The target is a PA2169 family four-helix-bundle protein from a Xanthomonadales bacterium.

Target sequence: MSDSNTSNLADIVQVARDSAEFYDHARKEVTNPIIQNLFARMAASKRRLIEALSTRILLEGEQPPESGTWLGGLRQFYADAKAMVASNDEAVYVSQLEETEDRVMEQLEKALEDIQDPAVRTSVLTVMPDARASHDEMRRLKQQLAA

Starting binder sequence: MEKNKKRKEITKKLLEALWELLKEAEELYDEKNGKKDKKDDKYEDDDDDDELFELFLKIMFLIPFIKIFAAAAR

Folding the sequences together gives this model.
Amino acid sequence: MSDSNTSNLADIVQVARDSAEFYDHARKEVTNPIIQNLFARMAASKRRLIEALSTRILLEGEQPPESGTWLGGLRQFYADAKAMVASNDEAVYVSQLEETEDRVMEQLEKALEDIQDPAVRTSVLTVMPDARASHDEMRRLKQQLAA
Amino acid sequence: MEKNKKRKEITKKLLEALWELLKEAEELYDEKNGKKDKKDDKYEDDDDDDELFELFLKIMFLIPFIKIFAAAAR
Repeated sequence: MSDSNTSNLADIVQVARDSAEFYDHARKEVTNPIIQNLFARMAASKRRLIEALSTRILLEGEQPPESGTWLGGLRQFYADAKAMVASNDEAVYVSQLEETEDRVMEQLEKALEDIQDPAVRTSVLTVMPDARASHDEMRRLKQQLAA
Repeated sequence: MEKNKKRKEITKKLLEALWELLKEAEELYDEKNGKKDKKDDKYEDDDDDDELFELFLKIMFLIPFIKIFAAAAR
């Protein structure tokens, strides 16, 4: 049913918007220019994913989400507050951004389990390599900063 | 005794509570979507919406305390 396919895509778009907006926010909060540049690259990666899947939603005759979730805003608040009391605020932002990458990957994988329409599945498969690369890079950075 | 150290400890405990509520909310979102995809039986499952709303209220209750203690600990 087309509503199920667009619902899965909409879920991905929402969490990707949460992630992109959080990257933009965190970039303003950290001071290391290498990390700032990384966060800018990651936000751009999430926005390419958002654009690709939003285009598929429009082709299906539906309206893509134009905002993230209230949980995304809550995660930003959590990170800001935790950074105020942490010894390494950069590690806090990286850890929480990696959590948003986990959320994006979870929704992508769920969509591949649930979506049967070949064209819609292909849209998801097309964005997977970039999404997985972003996730893997942030996971490695999180682990490096935790050591 | 450092007042900032004690306020940091309180803030960390409040943040641990918030984190648990956040993870619970994420699980409820995921469970609700999974059930919708597999079965479209009835719309009598208003209890799931009530659980998420109650969780939202708990979170909104914590936020002012976290703001106060985090600002004071800085």

Every complex described here was modeled, so the structures and binding outcomes are predictions, not measurements.

## Design 1: binder positions 18 and 29

With valine in place of Leu18 and phenylalanine in place of Tyr29, the binder was expected to be much weaker than the starting design. Leu18 had rested against the target's Leu74, Phe77 and Tyr78, while Tyr29 had lain against Trp70 and Leu71 and hydrogen-bonded to Trp70. The variant could not be placed reliably. Valine's shorter reach, the missing hydroxyl, or both may have been responsible.

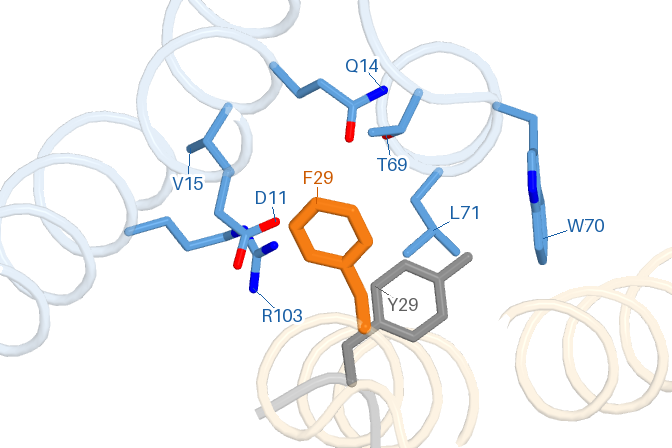
Phenylalanine in place of Tyr29 near target Gln14, Trp70 and Leu71, with the old side chain gray, the new one orange and target residues blue. Dashes in these pictures mark polar contacts in a single prediction; only those that persist from model to model count as bonds in the text.

## Design 2: binder positions 15 and 25

Isoleucine in place of Leu15, together with methionine in place of Ala25, sent computed binding sharply down. Ile15 kept leucine's contacts with target Tyr78, Ala81 and Lys82 and added Val85. Met25 reached beyond target Leu71 to Trp70, and binder Ala70 met target Met84. However, binder Leu18 lost target Leu74, and binder Tyr29 lost its packing and hydrogen bond with Trp70. The new side chains may have gained contacts at their neighbors' expense.

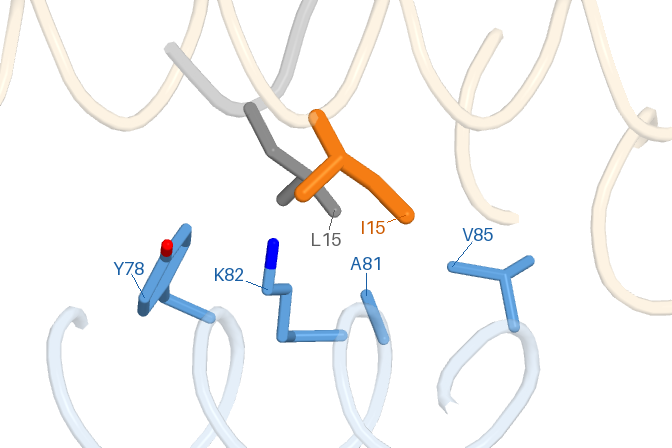
Isoleucine in place of Leu15, with target Tyr78, Ala81, Lys82 and Val85.

## Design 3: binder positions 15 and 52

Phenylalanine in place of Leu15 and valine in place of Leu52 were predicted to be strongly deleterious together. Leu15 had sat among target Tyr78, Ala81 and Lys82, whereas Leu52, in the second helix, had only grazed target Trp70. No dependable binding arrangement emerged. A rigid ring might crowd the site at position 15, though the valine could also have contributed.

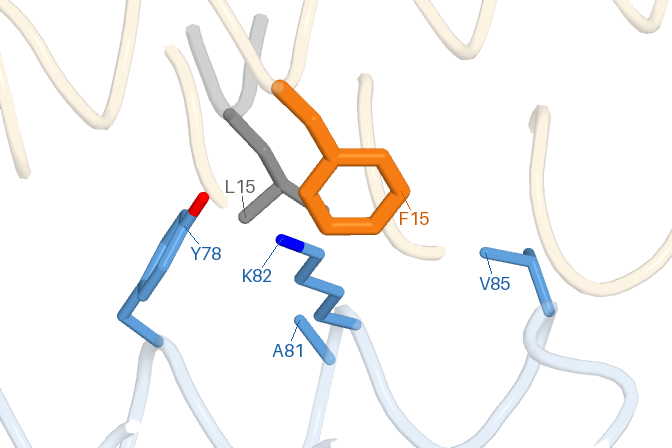
Phenylalanine in place of Leu15, with target Tyr78, Ala81, Lys82 and Val85.

## Design 4: binder position 56

Aspartate in place of Phe56 was expected to hurt. The phenylalanine, in the second helix, had packed against target Trp70, which the aspartate hardly reached. A short, charged side chain probably made a poor cover for the broad indole ring.

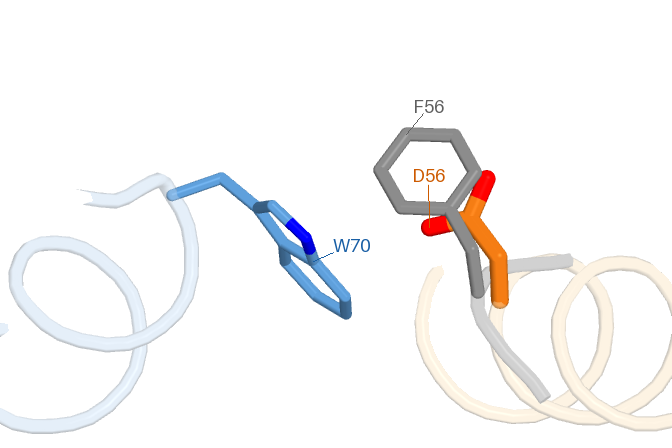
Aspartate in place of Phe56, with target Trp70.

## Design 5: binder position 26

Computed binding fell steeply with leucine in place of Glu26. This first-helix glutamate had formed a salt bridge with target Arg75 and lain against Arg103. With leucine, the binder's position became uncertain. Leucine is similar in size but cannot balance a positive charge, suggesting that this arginine-rich patch needed an acidic partner.

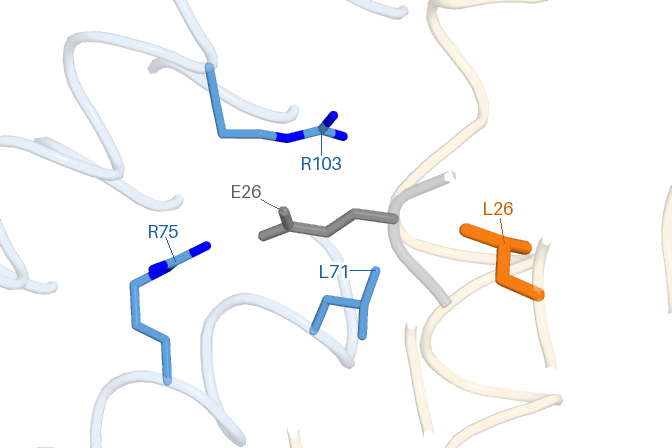
Leucine in place of Glu26, overlaid on the earlier design's pose, with target Leu71, Arg75 and Arg103.

## Design 6: binder position 25

The design with isoleucine in place of Ala25 was expected to be a far weaker binder. Alanine's methyl group had fitted against target Leu71, but the variant found no convincing fit. Although isoleucine is also hydrophobic, it branches close to the backbone and may have been too bulky for that space.

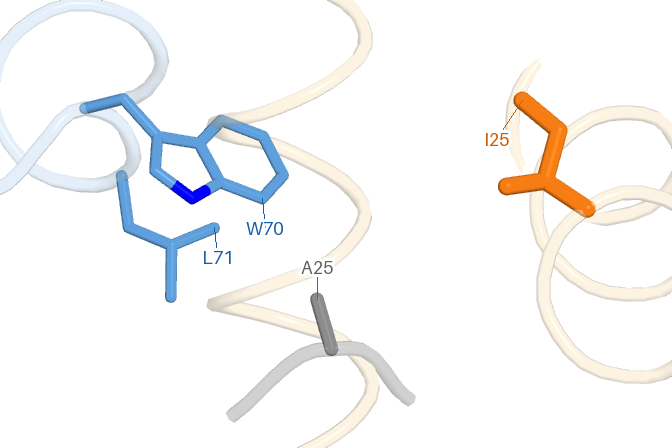
Isoleucine in place of Ala25, overlaid on the earlier design's pose, with target Trp70 and Leu71.

## Design 7: binder position 25

Histidine in place of Ala25 was predicted to be highly deleterious, and the complex could not be modeled with confidence. A polar ring had replaced the methyl group facing target Leu71. That both histidine and isoleucine fared badly pointed to limited room more than to polarity alone.

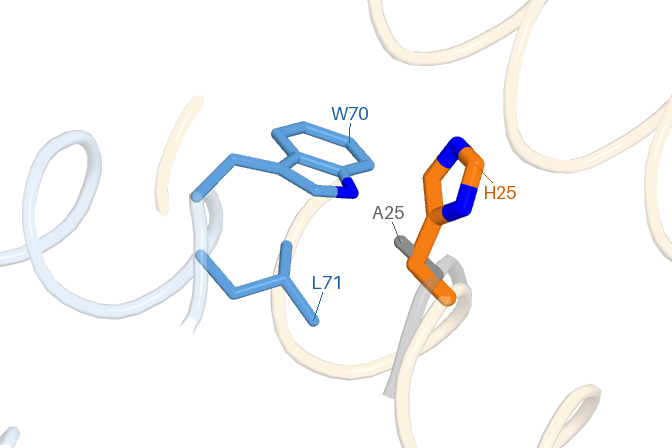
Histidine in place of Ala25, overlaid on the earlier design's pose, with target Trp70 and Leu71.

## Design 8: binder position 25

Glycine in place of Ala25 was expected to hurt greatly. Contact with target Leu71 became marginal, and along the same binder helix Trp19 lost its packing against target Glu99 while Lys23 lost its salt bridge to that residue. Glycine lacks the methyl group and tends to destabilize helices. The position thus appeared to need a small side chain, with both extra bulk and none at all proving costly.

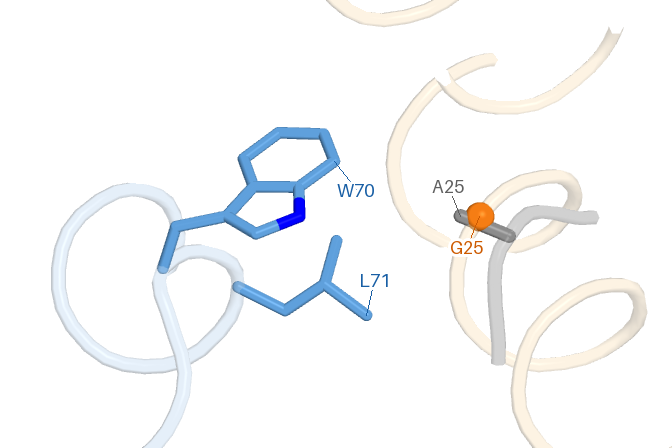
Glycine in place of Ala25, with target Trp70 and Leu71.

## Design 9: binder positions 25 and 30

Combining leucine in place of Ala25 with arginine in place of Asp30 lowered computed binding a great deal. Asp30 had made a salt bridge with target Arg103 and a hydrogen bond to Gln107, despite lying near the like-charged Glu106. The variant's placement was unresolved. Repulsion from Arg103 and crowding by leucine at target Leu71 were both plausible causes.

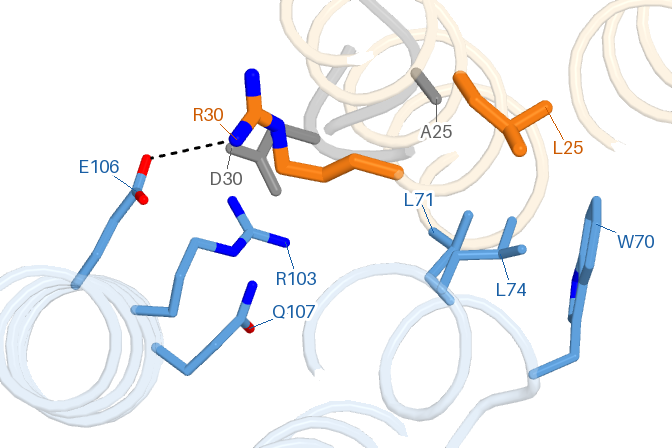
Arginine in place of Asp30 and leucine in place of Ala25, with target Trp70, Leu71, Arg103, Glu106 and Gln107.

## Design 10: binder positions 37 and 69

With arginine in place of Asp37 and tyrosine in place of Phe69, the design was expected to be a stronger binder. Asp37, in the first helix, had made no lasting target contact. Arg37 lay along target Ser7 and Asn8, hydrogen-bonded to Asn8 and formed a salt bridge with Asp11. Binder Tyr29 also gave up its contacts with target Trp70 and gained a hydrogen bond to Gln14.

Neither residue at position 69 engaged the target consistently. The long, positive arginine was therefore the likelier source of the gain, although it was not tested alone. Both mutations were carried forward in what became the best design so far.

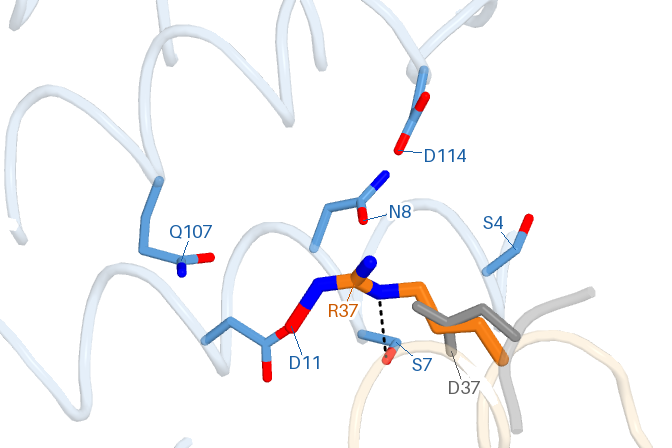
Arginine in place of Asp37, with the old binder overlaid on the new pose and target Ser7, Asn8 and Asp11 among the residues drawn.

## Design 11: binder positions 15 and 52

Phenylalanine in place of Leu15, paired with histidine in place of Leu52, was expected to hurt badly relative to the best design so far. Leu15 had contacted target Tyr78, Ala81 and Lys82, and Leu52 had by now settled against Trp70. The variant yielded no trustworthy complex. The result echoed design 3 and was consistent with crowding by Phe15, but both designs had also removed Leu52.

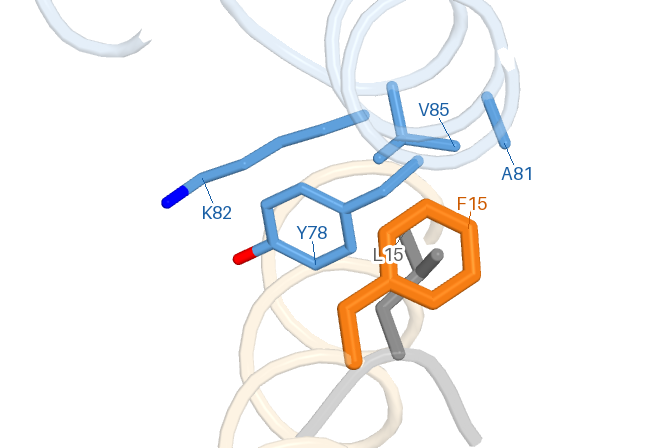
Phenylalanine in place of Leu15, overlaid on the earlier design's pose, with target Tyr78, Ala81, Lys82 and Val85.

## Design 12: binder positions 22 and 74

Computed binding dropped markedly with lysine in place of Leu22 and leucine in place of the binder's Arg74. Leu22 had nestled against target Leu74 and Arg75, and the terminal Arg74 had touched target Met84. It was unclear where the variant would sit. Lysine would bring a positive charge beside a hydrophobic residue and an arginine, a likely mismatch, although the terminal mutation could not be ruled out.

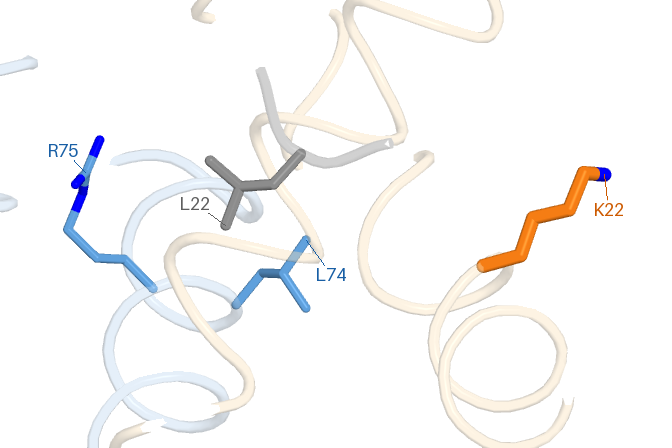
Lysine in place of Leu22, overlaid on the earlier design's pose, with target Leu74 and Arg75.

## Design 13: binder position 22

Isoleucine in place of Leu22 was predicted to be neutral. It kept the contact with target Leu74 but not with Arg75, which binder Trp19 picked up. Binder Leu18 lost target Leu74, and binder Ile59 lost target Trp70. The site apparently tolerated another hydrophobic side chain of the same size, but with no gain, Leu22 was retained.

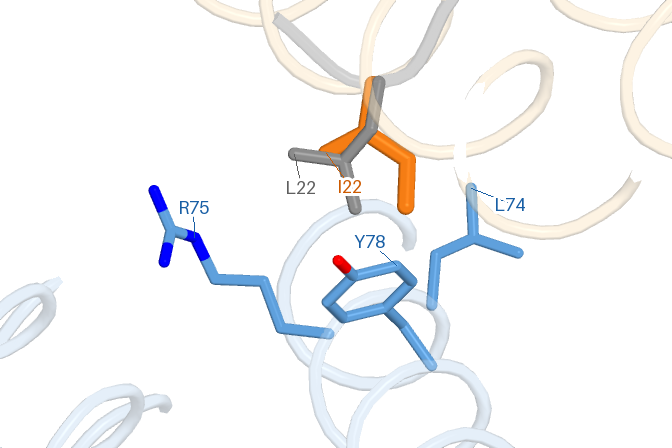
Isoleucine in place of Leu22, with target Leu74, Arg75 and Tyr78.

## Design 14: binder positions 25 and 52

A design carrying asparagine in place of both Ala25 and Leu52 was expected to be a much weaker binder. Ala25 had been only lightly in contact with target Trp70 and Leu71, while Leu52 had leaned on Trp70. Modeling did not settle on a reliable complex. Polar amides probably suited this hydrophobic patch poorly, and Asn25 also added bulk, but the two effects could not be separated.

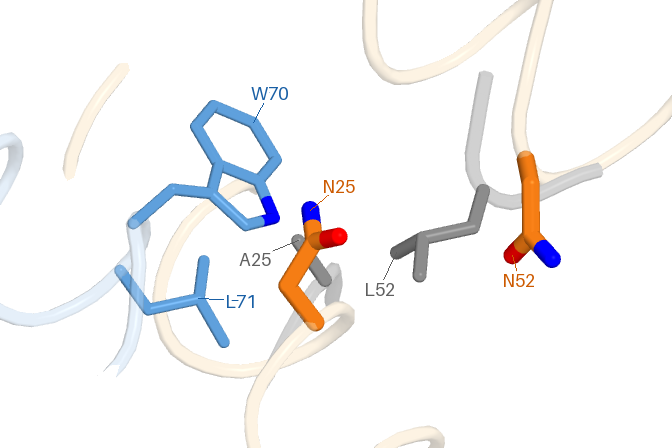
Asparagine in place of Ala25 and Leu52, with target Trp70 and Leu71.

## Design 15: binder position 30

Glutamate in place of Asp30 was predicted to be deleterious. The salt bridge with target Arg103 survived, but the longer side chain came near the target's negatively charged Glu106. Binder Tyr29 lost its hydrogen bond to target Gln14, and binder Arg37 no longer lay against target Asn8. The extra length may have disturbed this end of the helix even though the charge was conserved.

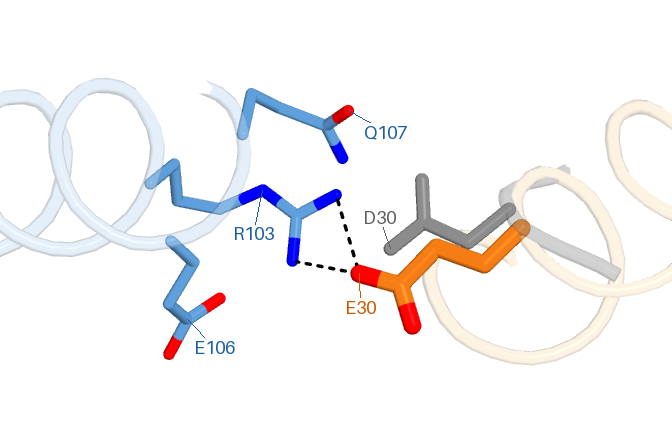
Glutamate in place of Asp30, with target Arg103, Glu106 and Gln107.

## Design 16: binder position 19

Tyrosine in place of Trp19 was expected to help. The tryptophan had covered target Tyr78, Gln96 and Glu99. Tyrosine gave up Gln96 but kept the other contacts and added a hydrogen bond to Glu99. Its ring and hydroxyl seemed well matched to a site where an aromatic residue adjoins a carboxylate. The mutation was kept, making this the best design so far.

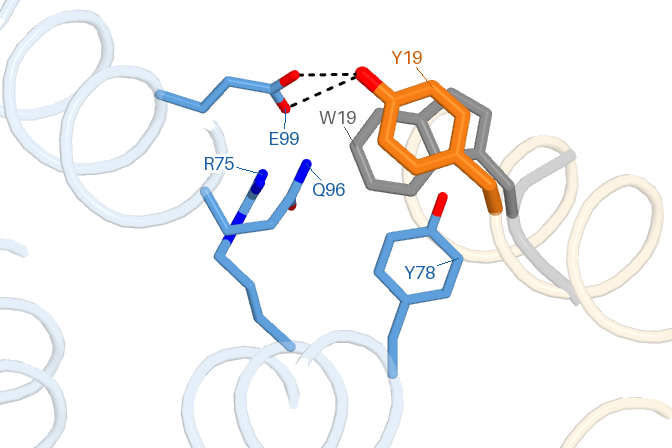
Tyrosine in place of Trp19, with target Arg75, Tyr78, Gln96 and Glu99.

## Design 17: binder positions 34 and 42

Aspartate in place of Gly34 and proline in place of Lys42 left computed binding essentially unchanged. Neither original residue had a persistent target contact. Asp34, in the first helix, formed a salt bridge with target Lys110, while Pro42, in a loop, remained clear of the target. A salt bridge at the interface edge may be worth little in water, or the proline may have offset it. Neither mutation was kept.

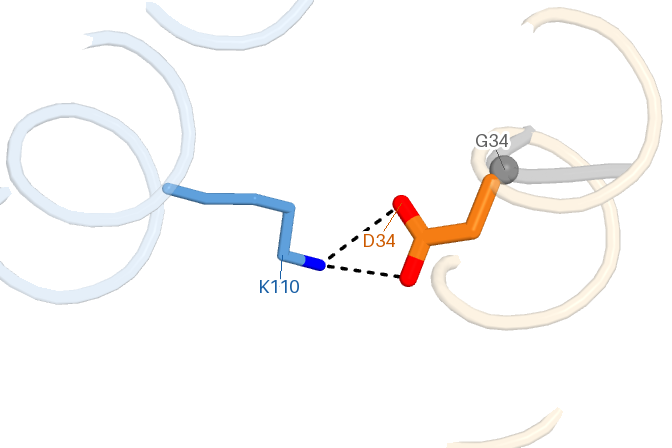
Aspartate in place of Gly34, with target Lys110.

## Design 18: binder position 59

Computed binding went down with leucine in place of Ile59, and the isoleucine was retained. Both side chains, in the second helix, contacted target Trp70 and Leu74, so the contacts did not explain the loss.

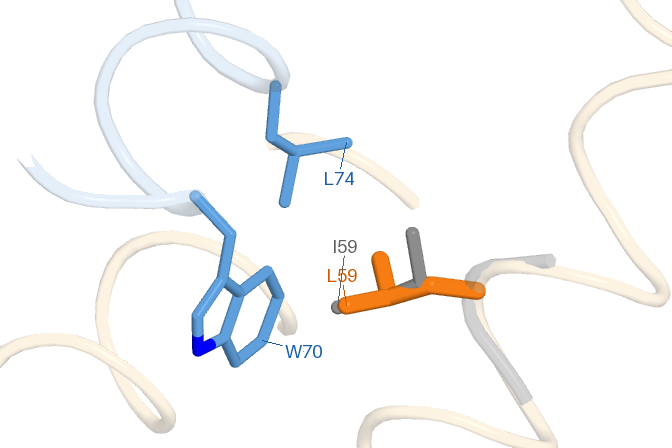
Leucine in place of Ile59, with target Trp70 and Leu74.

## The final design

Design 16 was the best overall. It carried tyrosine in place of Trp19, arginine in place of Asp37 and tyrosine in place of Phe69. It was expected to be a far stronger binder than the starting design, and its interface was modeled with confidence.

Final binder sequence: MEKNKKRKEITKKLLEALYELLKEAEELYDEKNGKKRKKDDKYEDDDDDDELFELFLKIMFLIPFIKIYAAAAR

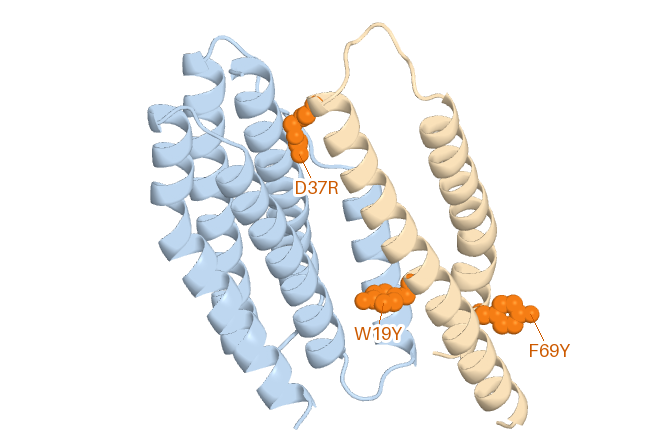
The whole final complex, with the target pale blue, the binder pale orange and the side chains that differ from the start as orange spheres.

## What the predictions favored

The predictions favored a hydrophobic core over the target's Trp70, Leu71, Leu74, Phe77 and Tyr78. The binder's first helix supplied Leu15, Leu18, leucine or isoleucine at 22, and alanine at 25. Its second helix supplied Leu52, Phe56 and Ile59, with untested support from Ile63, Ile66 and Lys67 against target Phe77. The preferences for Leu15, Leu18 and Leu52 rested only on paired mutations.

Around that core, the predictions favored matched polar partners: binder Tyr19 for target Glu99, binder Glu26 for Arg75 and Arg103, and binder Asp30 for Arg103. The best design also used Tyr29 to reach target Gln14 and Arg37 to reach Asn8 and Asp11, though neither was varied alone.

The changes to avoid, by these predictions, were enlarging or removing the methyl group at 25, removing the charge at 26, lengthening the acid at 30, putting an acid at 56 and exchanging isoleucine for leucine at 59. Positive charges at 22 or 30, near the target's arginines, were also suspect.